The target is the molybdopterin synthase sulfur carrier subunit from Verrucomicrobiota.

Target sequence: MQITILYFAQLAELAGKTEEQRHVDSSSVEQLYHSLKEDYTFPHSFDAIQVAINHELTPEGRPLQDGDTLTFLPPMTGG

Starting nanobody, numbered sequentially along the chain: DVQLVESGGGLVQPGGSLRLSCAASESIFSGNFMAWYRQGPGEQRELVAVITDEGITFYADSVKGRFTISRDNAKNMVYLLMSNLRPEDTAVYYCNRLLAGPWGQGTQVTVSS

Here is the predicted structure of the unmutated complex.
Amino acid sequence: MQITILYFAQLAELAGKTEEQRHVDSSSVEQLYHSLKEDYTFPHSFDAIQVAINHELTPEGRPLQDGDTLTFLPPMTGG
Amino acid sequence: DVQLVESGGGLVQPGGSLRLSCAASESIFSGNFMAWYRQGPGEQRELVAVITDEGITFYADSVKGRFTISRDNAKNMVYLLMSNLRPEDTAVYYCNRLLAGPWGQGTQVTVSS
Repeated sequence: MQITILYFAQLAELAGKTEEQRHVDSSSVEQLYHSLKEDYTFPHSFDAIQVAINHELTPEGRPLQDGDTLTFLPPMTGG
Repeated sequence: DVQLVESGGGLVQPGGSLRLSCAASESIFSGNFMAWYRQGPGEQRELVAVITDEGITFYADSVKGRFTISRDNAKNMVYLLMSNLRPEDTAVYYCNRLLAGPWGQGTQVTVSS
């Protein structure tokens, strides 16, 4: 399936892009995040980020569908 | 230092509107994504809206189309305009940076006939 990924803040800096399309074989958001974390050296565990699918906050991380727009929102640093 | 102060809550009838305000310290607000959360009776705190530092917004399905998050970067303020309120919106509402603590006292919103 084909997924559009939007990156913000530190994740965009680490990925070197604000948008990316990927072909994925799994519908698991968590598996996709782990692959991206390895590729771009993202510092956050999956439990530490907020997921949105098609601009809707999805804390359960529902299974991906072809053509979904996936957003990872990183935590903001505390003082 | 005072870090977060939520205000604007109250008692309102179903279908009514309220505007919540959040005053945040510069260290919490500047350059950060801001969010509103709510915690209903006997429930876990849930994320209801996010606004990025550039003004891009995201909403939980339960409030999409009824709630509007906004920010005033000059005043370090975040707002939540709530319209068409329902009894299930009854909760203590909290403002913070996305996915971070500490928490303020919150502001109580009660929707009851």

All structures and binding outcomes here are computed predictions, not measurements.

Q: The first candidate carries p.Gly31Leu, p.Phe33Lys and p.Tyr59His. In CDR1, Gly31 grazes target Met76, and Phe33 rests against target Phe8, Ala9, Leu73 and Met76. In CDR2, Tyr59 shares a backbone hydrogen bond with target Leu57. Is this a stronger predicted binder than the start?

A: No, far weaker, and no reliable pose emerges. A charged lysine on that hydrophobic patch is a plausible cause, but the swaps cannot be separated.

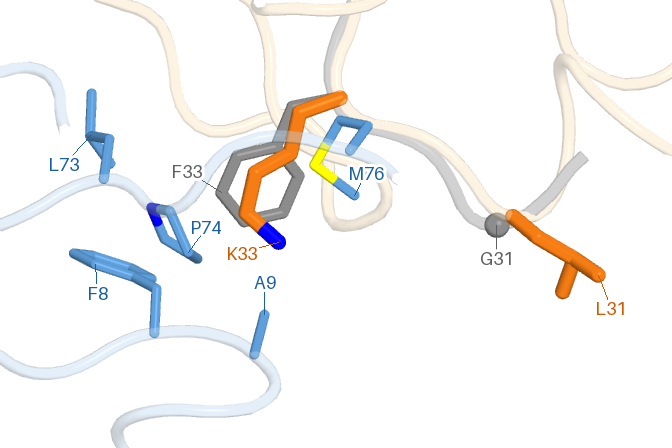
The swaps p.Phe33Lys and p.Gly31Leu are overlaid on the earlier pose near target Phe8, Leu73 and Met76, with old side chains gray, new ones orange and target residues blue. Here and below, any dashes link polar atoms that lie close in one sampled model; only those that persist from model to model count as bonds in the text.

Q: Glu54 in CDR2 has no steady target contact. Does p.Glu54Val cost any predicted binding?

A: No, it holds about level, and the start remains the running best. Valine finds no lasting partner either, which may explain the indifference. Binder Tyr59 gains a backbone hydrogen bond with target His55, while binder Leu99 leaves target Gln50.

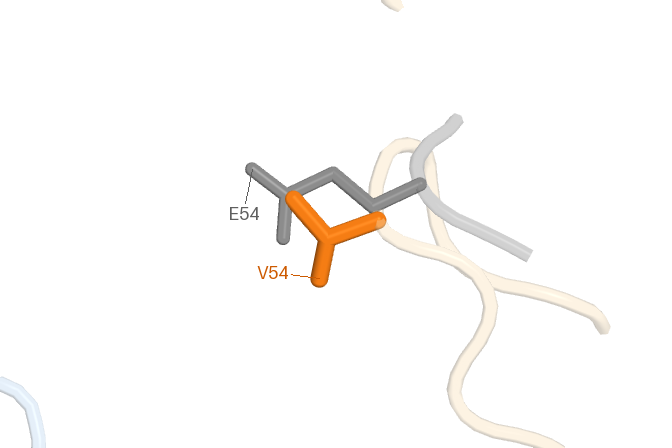
The swap p.Glu54Val is shown with no target residue close enough to draw.

Q: Asn32 in CDR1 lies against target Met76, and Tyr59 bonds through its backbone to target Leu57. How do p.Asn32Ile and p.Tyr59Leu affect the computed favourability of binding?

A: It falls steeply, leaving no dependable pose. Leucine could make the same backbone bond, so the earlier contacts do not settle the cause.

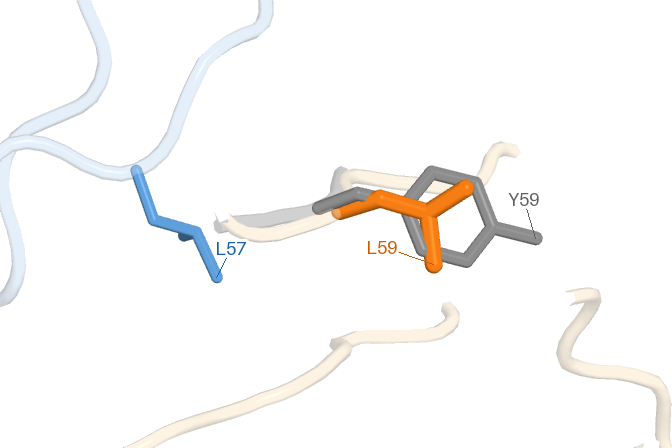
The swap p.Tyr59Leu is overlaid on the earlier pose beside target Leu57.

Q: Next come p.Phe33Leu, p.Glu54Val and p.Arg97Pro. Phe33 covers the target's Phe8 and Leu73 patch, and Glu54 has no stable partner. Arg97 in CDR3 touches target Met76 and Gly78 and hydrogen-bonds to the backbone of Thr77. Predicted gain, loss or wash?

A: Gain, and all three swaps enter the running best. Leu33 meets target Leu73 and Pro74, and Val54 reaches target Phe8. Pro97 lies against target Met76 and takes over the backbone hydrogen bond to it from binder Leu98. Binder Val50 and Asp53 pick up target Leu73 and Ala9 respectively, while binder Leu99 leaves target Ile49 and Gln50.

A smaller residue at 33 may let CDR2 settle closer, and proline may stiffen CDR3. No swap can claim the credit, though p.Glu54Val did little alone.

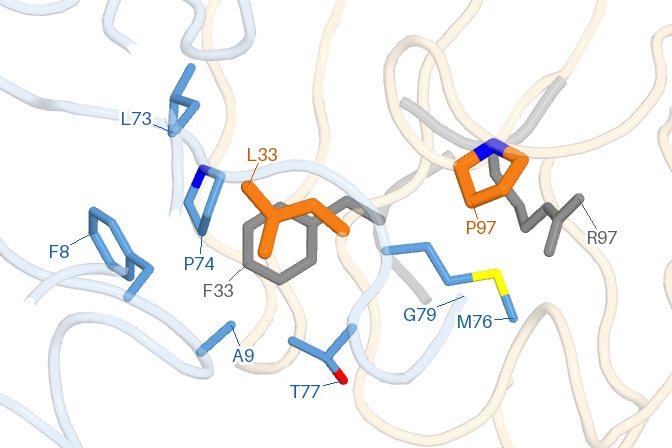
The swaps p.Phe33Leu and p.Arg97Pro are shown with target Phe8, Leu73, Pro74, Met76 and Thr77.

Q: Leu33 touches target Leu73 and Pro74, while Phe58 in CDR2 spans target Phe8, Ala52, His55, Leu57, Thr71 and Leu73. Do p.Leu33Val and p.Phe58Leu make a stronger predicted binder than the running best?

A: No, weaker. Val33 loses target Pro74, and Leu58 loses target Phe8 and Thr71. Both side chains probably underfill their sites. Binder Asp53 gains a hydrogen bond to the target's Ala9 backbone and binder Ala100 reaches target Pro75, evidently without compensating.

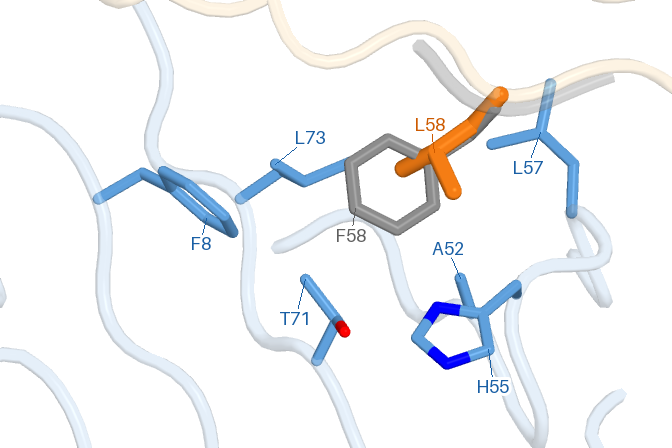
The swap p.Phe58Leu is shown among target Phe8, Ala52, His55, Leu57, Thr71 and Leu73.

Q: Ser27 in CDR1 brushes target Met76, Tyr59 pairs with the backbone of target Leu57, and Leu98 in CDR3 nestles against target Gln50, Leu73, Pro74 and Pro75. Do p.Ser27Trp, p.Tyr59Ile and p.Leu98Thr cost predicted binding?

A: Yes, a great deal, and the pose becomes uncertain. Short, polar threonine may suit that largely nonpolar surface poorly, but either other swap could be responsible.

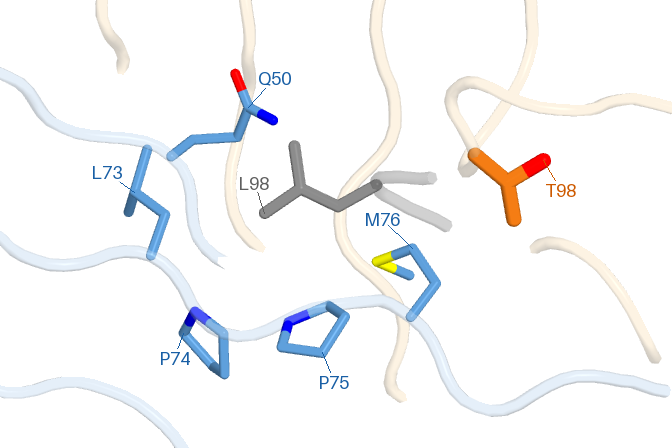
The swap p.Leu98Thr is shown with target Gln50, Leu73, Pro74, Pro75 and Met76.

Q: Leu33 contacts target Leu73 and Pro74, Val54 contacts target Phe8, and Thr57 in CDR2 has no regular partner. What do p.Leu33Phe, p.Val54Asp and p.Thr57Pro do to the computed favourability of binding?

A: It goes down. Phe33 regains target Phe8 and Ala9 but drops Pro74, and neither Asp54 nor Pro57 holds a contact. Binder Leu99 gains target Pro75, but binder Asp53 loses target Ala9 and binder Pro97 loses its hydrogen bond to target Met76. This partly undoes the earlier repacking, and proline may also strain the CDR2 strand.

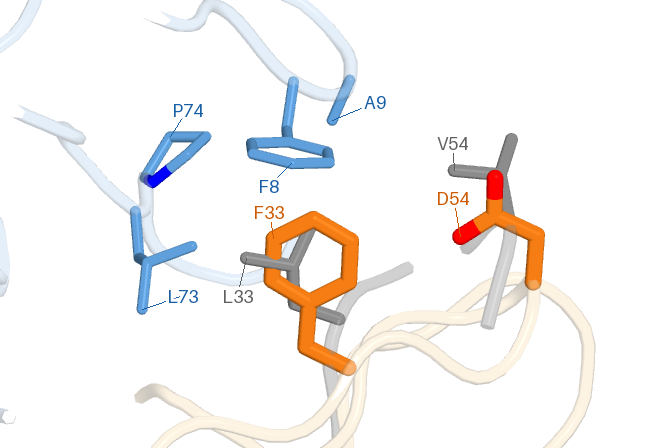
The swaps p.Leu33Phe and p.Val54Asp are shown with target Phe8, Ala9, Leu73 and Pro74.

Q: A quick check on p.Ile28Leu, p.Leu33Ala and p.Phe58Gly. Ile28 in CDR1 skims target Met76, while Leu33 and Phe58 both press on target Leu73 and its surroundings. Is the prediction a gain, loss or wash?

A: A large loss, with no trustworthy pose. Stripping two hydrophobic side chains from the centre of the interface probably leaves too little to bury.

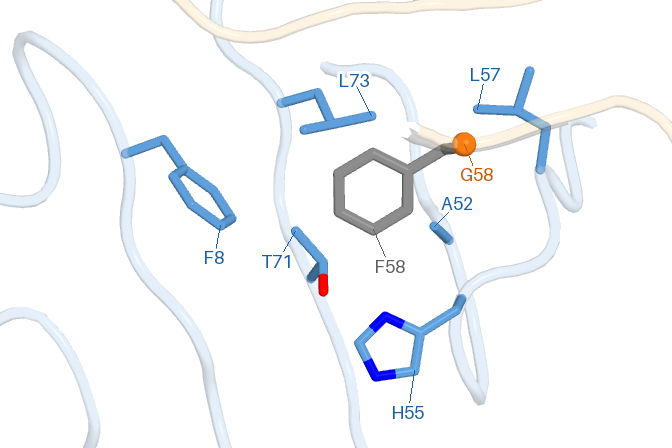
The swap p.Phe58Gly is overlaid on the earlier pose among target Phe8, Ala52, His55, Leu57, Thr71 and Leu73.

Q: Gly101 in CDR3 makes no consistent target contact. Is the p.Gly101Glu candidate predicted to bind more strongly than the running best?

A: No, about equally, so it is not kept. The glutamate also stays clear of the target, presumably in solvent.

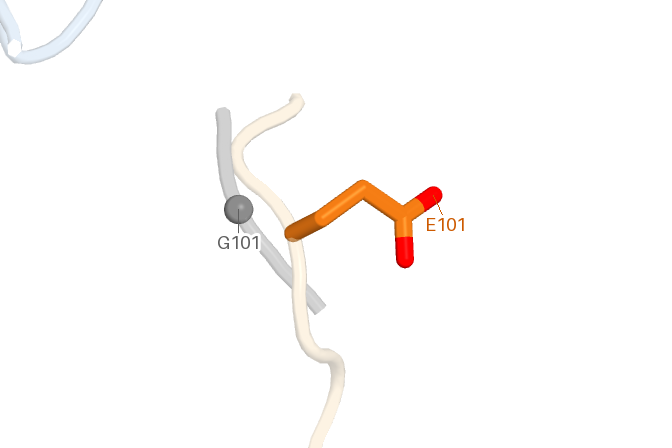
The swap p.Gly101Glu is shown with no target residue within drawing range.

Q: Thr52 in CDR2 sits against target Phe8. Does p.Thr52Leu carry a predicted cost in binding?

A: Yes, a heavy one, and the complex has no convincing pose. This lone swap suggests that the space beside target Phe8 cannot take a longer side chain, or that the loop needs threonine's hydroxyl or branching.

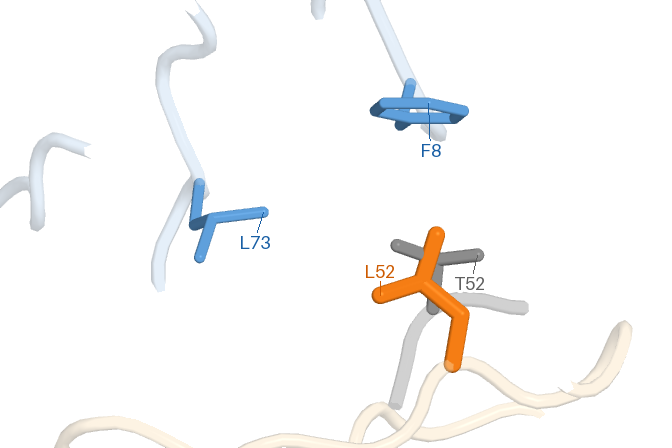
The swap p.Thr52Leu is shown near target Phe8 and Leu73.

Q: Val50 in CDR2 touches target Leu57 and Leu73. How does the modelled favourability of binding respond to p.Val50Leu?

A: It drops sharply. Leu50 keeps target Leu73 but loses Leu57. Both residues are hydrophobic, so shape is the likely issue, with compact valine fitting between the target's leucines.

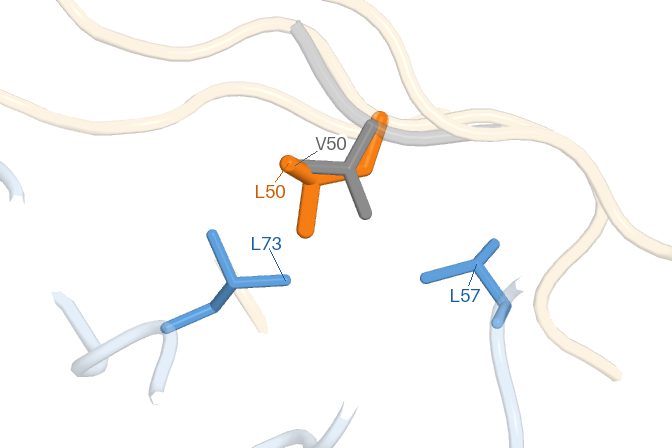
The swap p.Val50Leu is shown with target Leu57 and Leu73.

Q: Gly31 now just reaches target Ala9, Thr52 meets target Phe8, and Leu98 lies on target Gln50 and Leu73 through Pro75. Are p.Gly31Arg, p.Thr52Ser and p.Leu98Val a predicted gain, loss or wash?

A: A large loss, without a credible pose. Arginine adds bulk where there was no side chain, while the other swaps trim packing groups. Any of them could matter.

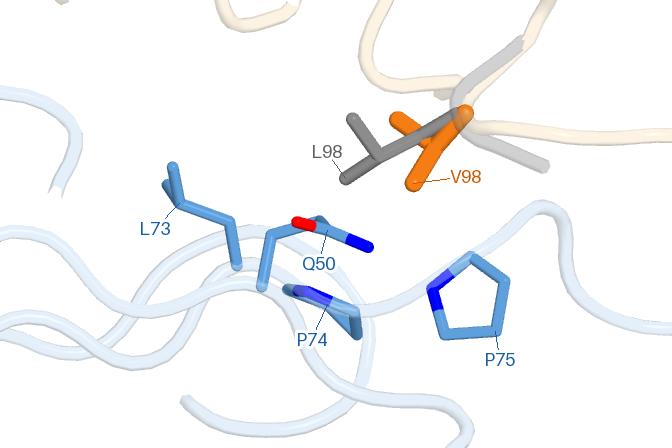
The swap p.Leu98Val is overlaid on the earlier pose near target Gln50, Leu73, Pro74 and Pro75.

Q: Gly31 has only that glancing contact with target Ala9. Does p.Gly31Val alone give a stronger predicted binder?

A: No, a much weaker one. Val31 finds no steady contact, binder Asp53 loses target Ala9, and binder Pro97 loses its hydrogen bond to target Met76. These indirect effects suggest that CDR1 needs glycine's small size or backbone freedom, which also fits the candidates carrying leucine and arginine here.

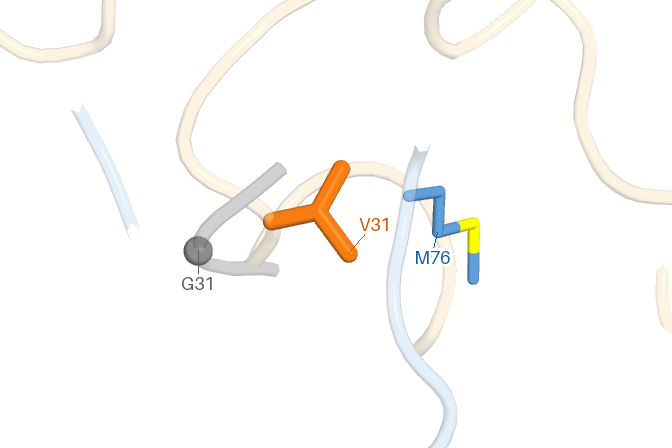
The swap p.Gly31Val is shown near target Met76.

Q: Ile56 in CDR2 leans on target Phe8, and Leu99 in CDR3 only grazes target Gln50. Do p.Ile56Val and p.Leu99Ser cost any predicted binding?

A: No, they improve it, and both join the running best. Val56 keeps target Phe8, while Ser99 has no steady contact. Replacing an underused leucine with a polar residue may help, but the contacts do not explain the gain or assign it to either swap.

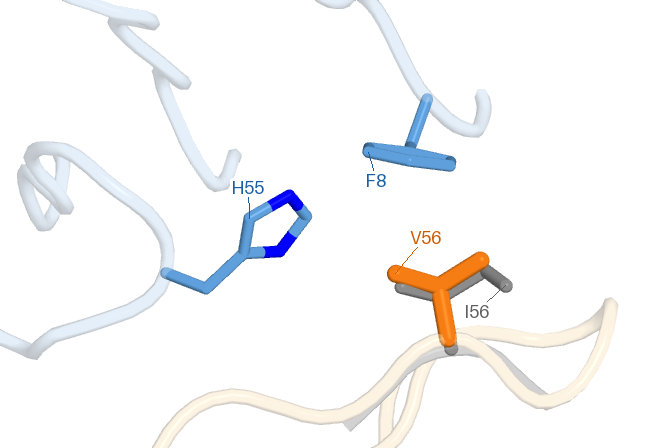
The swap p.Ile56Val is shown with target Phe8 and His55.

Q: Gly101 still has no firm partner in this running best. How does p.Gly101Glu affect the computed favourability of binding now?

A: It goes up, and the swap is kept. Glu101 only brushes target Met76, which hardly explains the result. The same swap was neutral earlier, so nearby Ser99 may have changed its setting, or the difference may reflect variation between predictions.

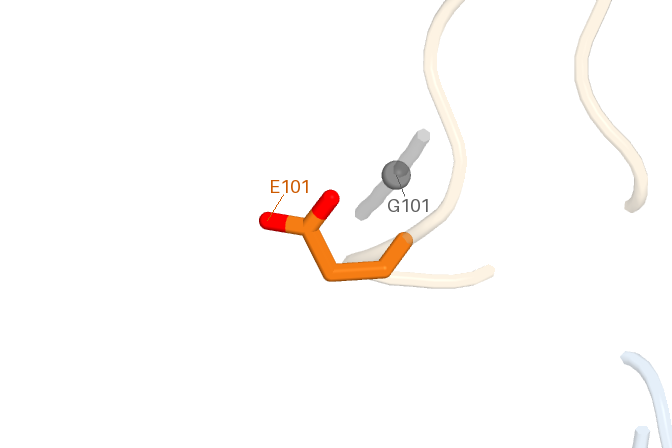
The swap p.Gly101Glu is shown with no target residue near enough to appear.

Q: Leu33 rests on target Leu73 and Pro74, and Phe58 covers the target patch around Phe8, Leu57 and Leu73. For p.Leu33Ile with p.Phe58Gln, is the prediction a gain, loss or wash?

A: A large loss, with no reliable pose. Polar glutamine is probably a poor substitute for a buried aromatic ring, though isoleucine's different branching may contribute.

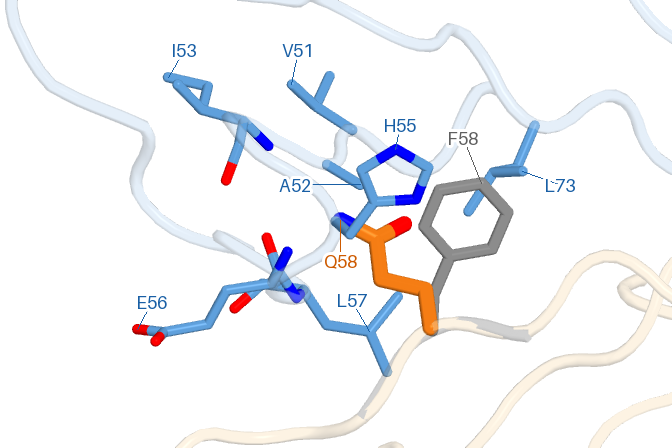
The swap p.Phe58Gln is overlaid on the earlier pose near target Ala52, His55, Leu57 and Leu73.

The best design overall carries p.Phe33Leu, p.Glu54Val, p.Ile56Val, p.Arg97Pro, p.Leu99Ser and p.Gly101Glu. It is predicted to bind far better than the start, with a confidently modelled interface in which Ser99 now touches target Met76.

Final sequence: DVQLVESGGGLVQPGGSLRLSCAASESIFSGNLMAWYRQGPGEQRELVAVITDVGVTFYADSVKGRFTISRDNAKNMVYLLMSNLRPEDTAVYYCNPLSAEPWGQGTQVTVSS

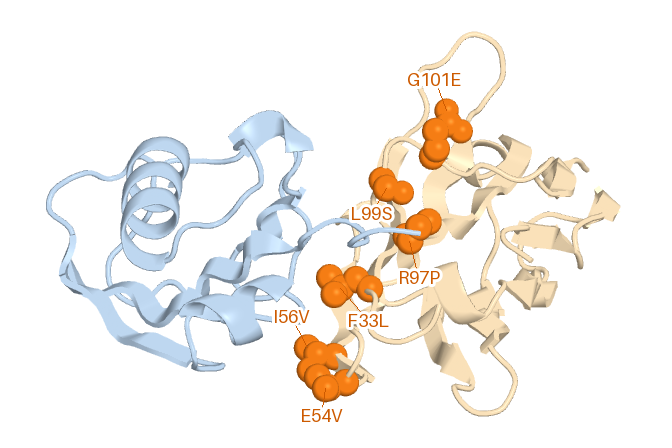
The whole final complex shows the target in pale blue, the binder in pale orange and side chains that differ from the start as orange spheres.

For this target, the predictions favor closely fitted hydrophobic cover over its Phe8, Leu57 and Leu73. On the binder, that means an aromatic Phe58, a compact Val50, leucines at 33 and 98, and modest side chains around target Phe8, namely Thr52, Val54 and Val56. Backbone hydrogen bonds link binder Tyr59 to target Leu57 and binder Pro97 to target Met76. In the framework, binder Leu47 rests on target Gln50 and Leu57, and binder Lys64 forms a salt bridge with target Glu56, though neither was varied. Polar residues suit the CDR3 edge at 99 and 101.

The predictions most clearly disfavor replacing binder Gly31 with a bulky residue or putting leucine at 50 or 52. Shrinking Phe58 or Leu98, making them polar, or replacing Tyr59 also looks risky, although those swaps were only tried alongside others.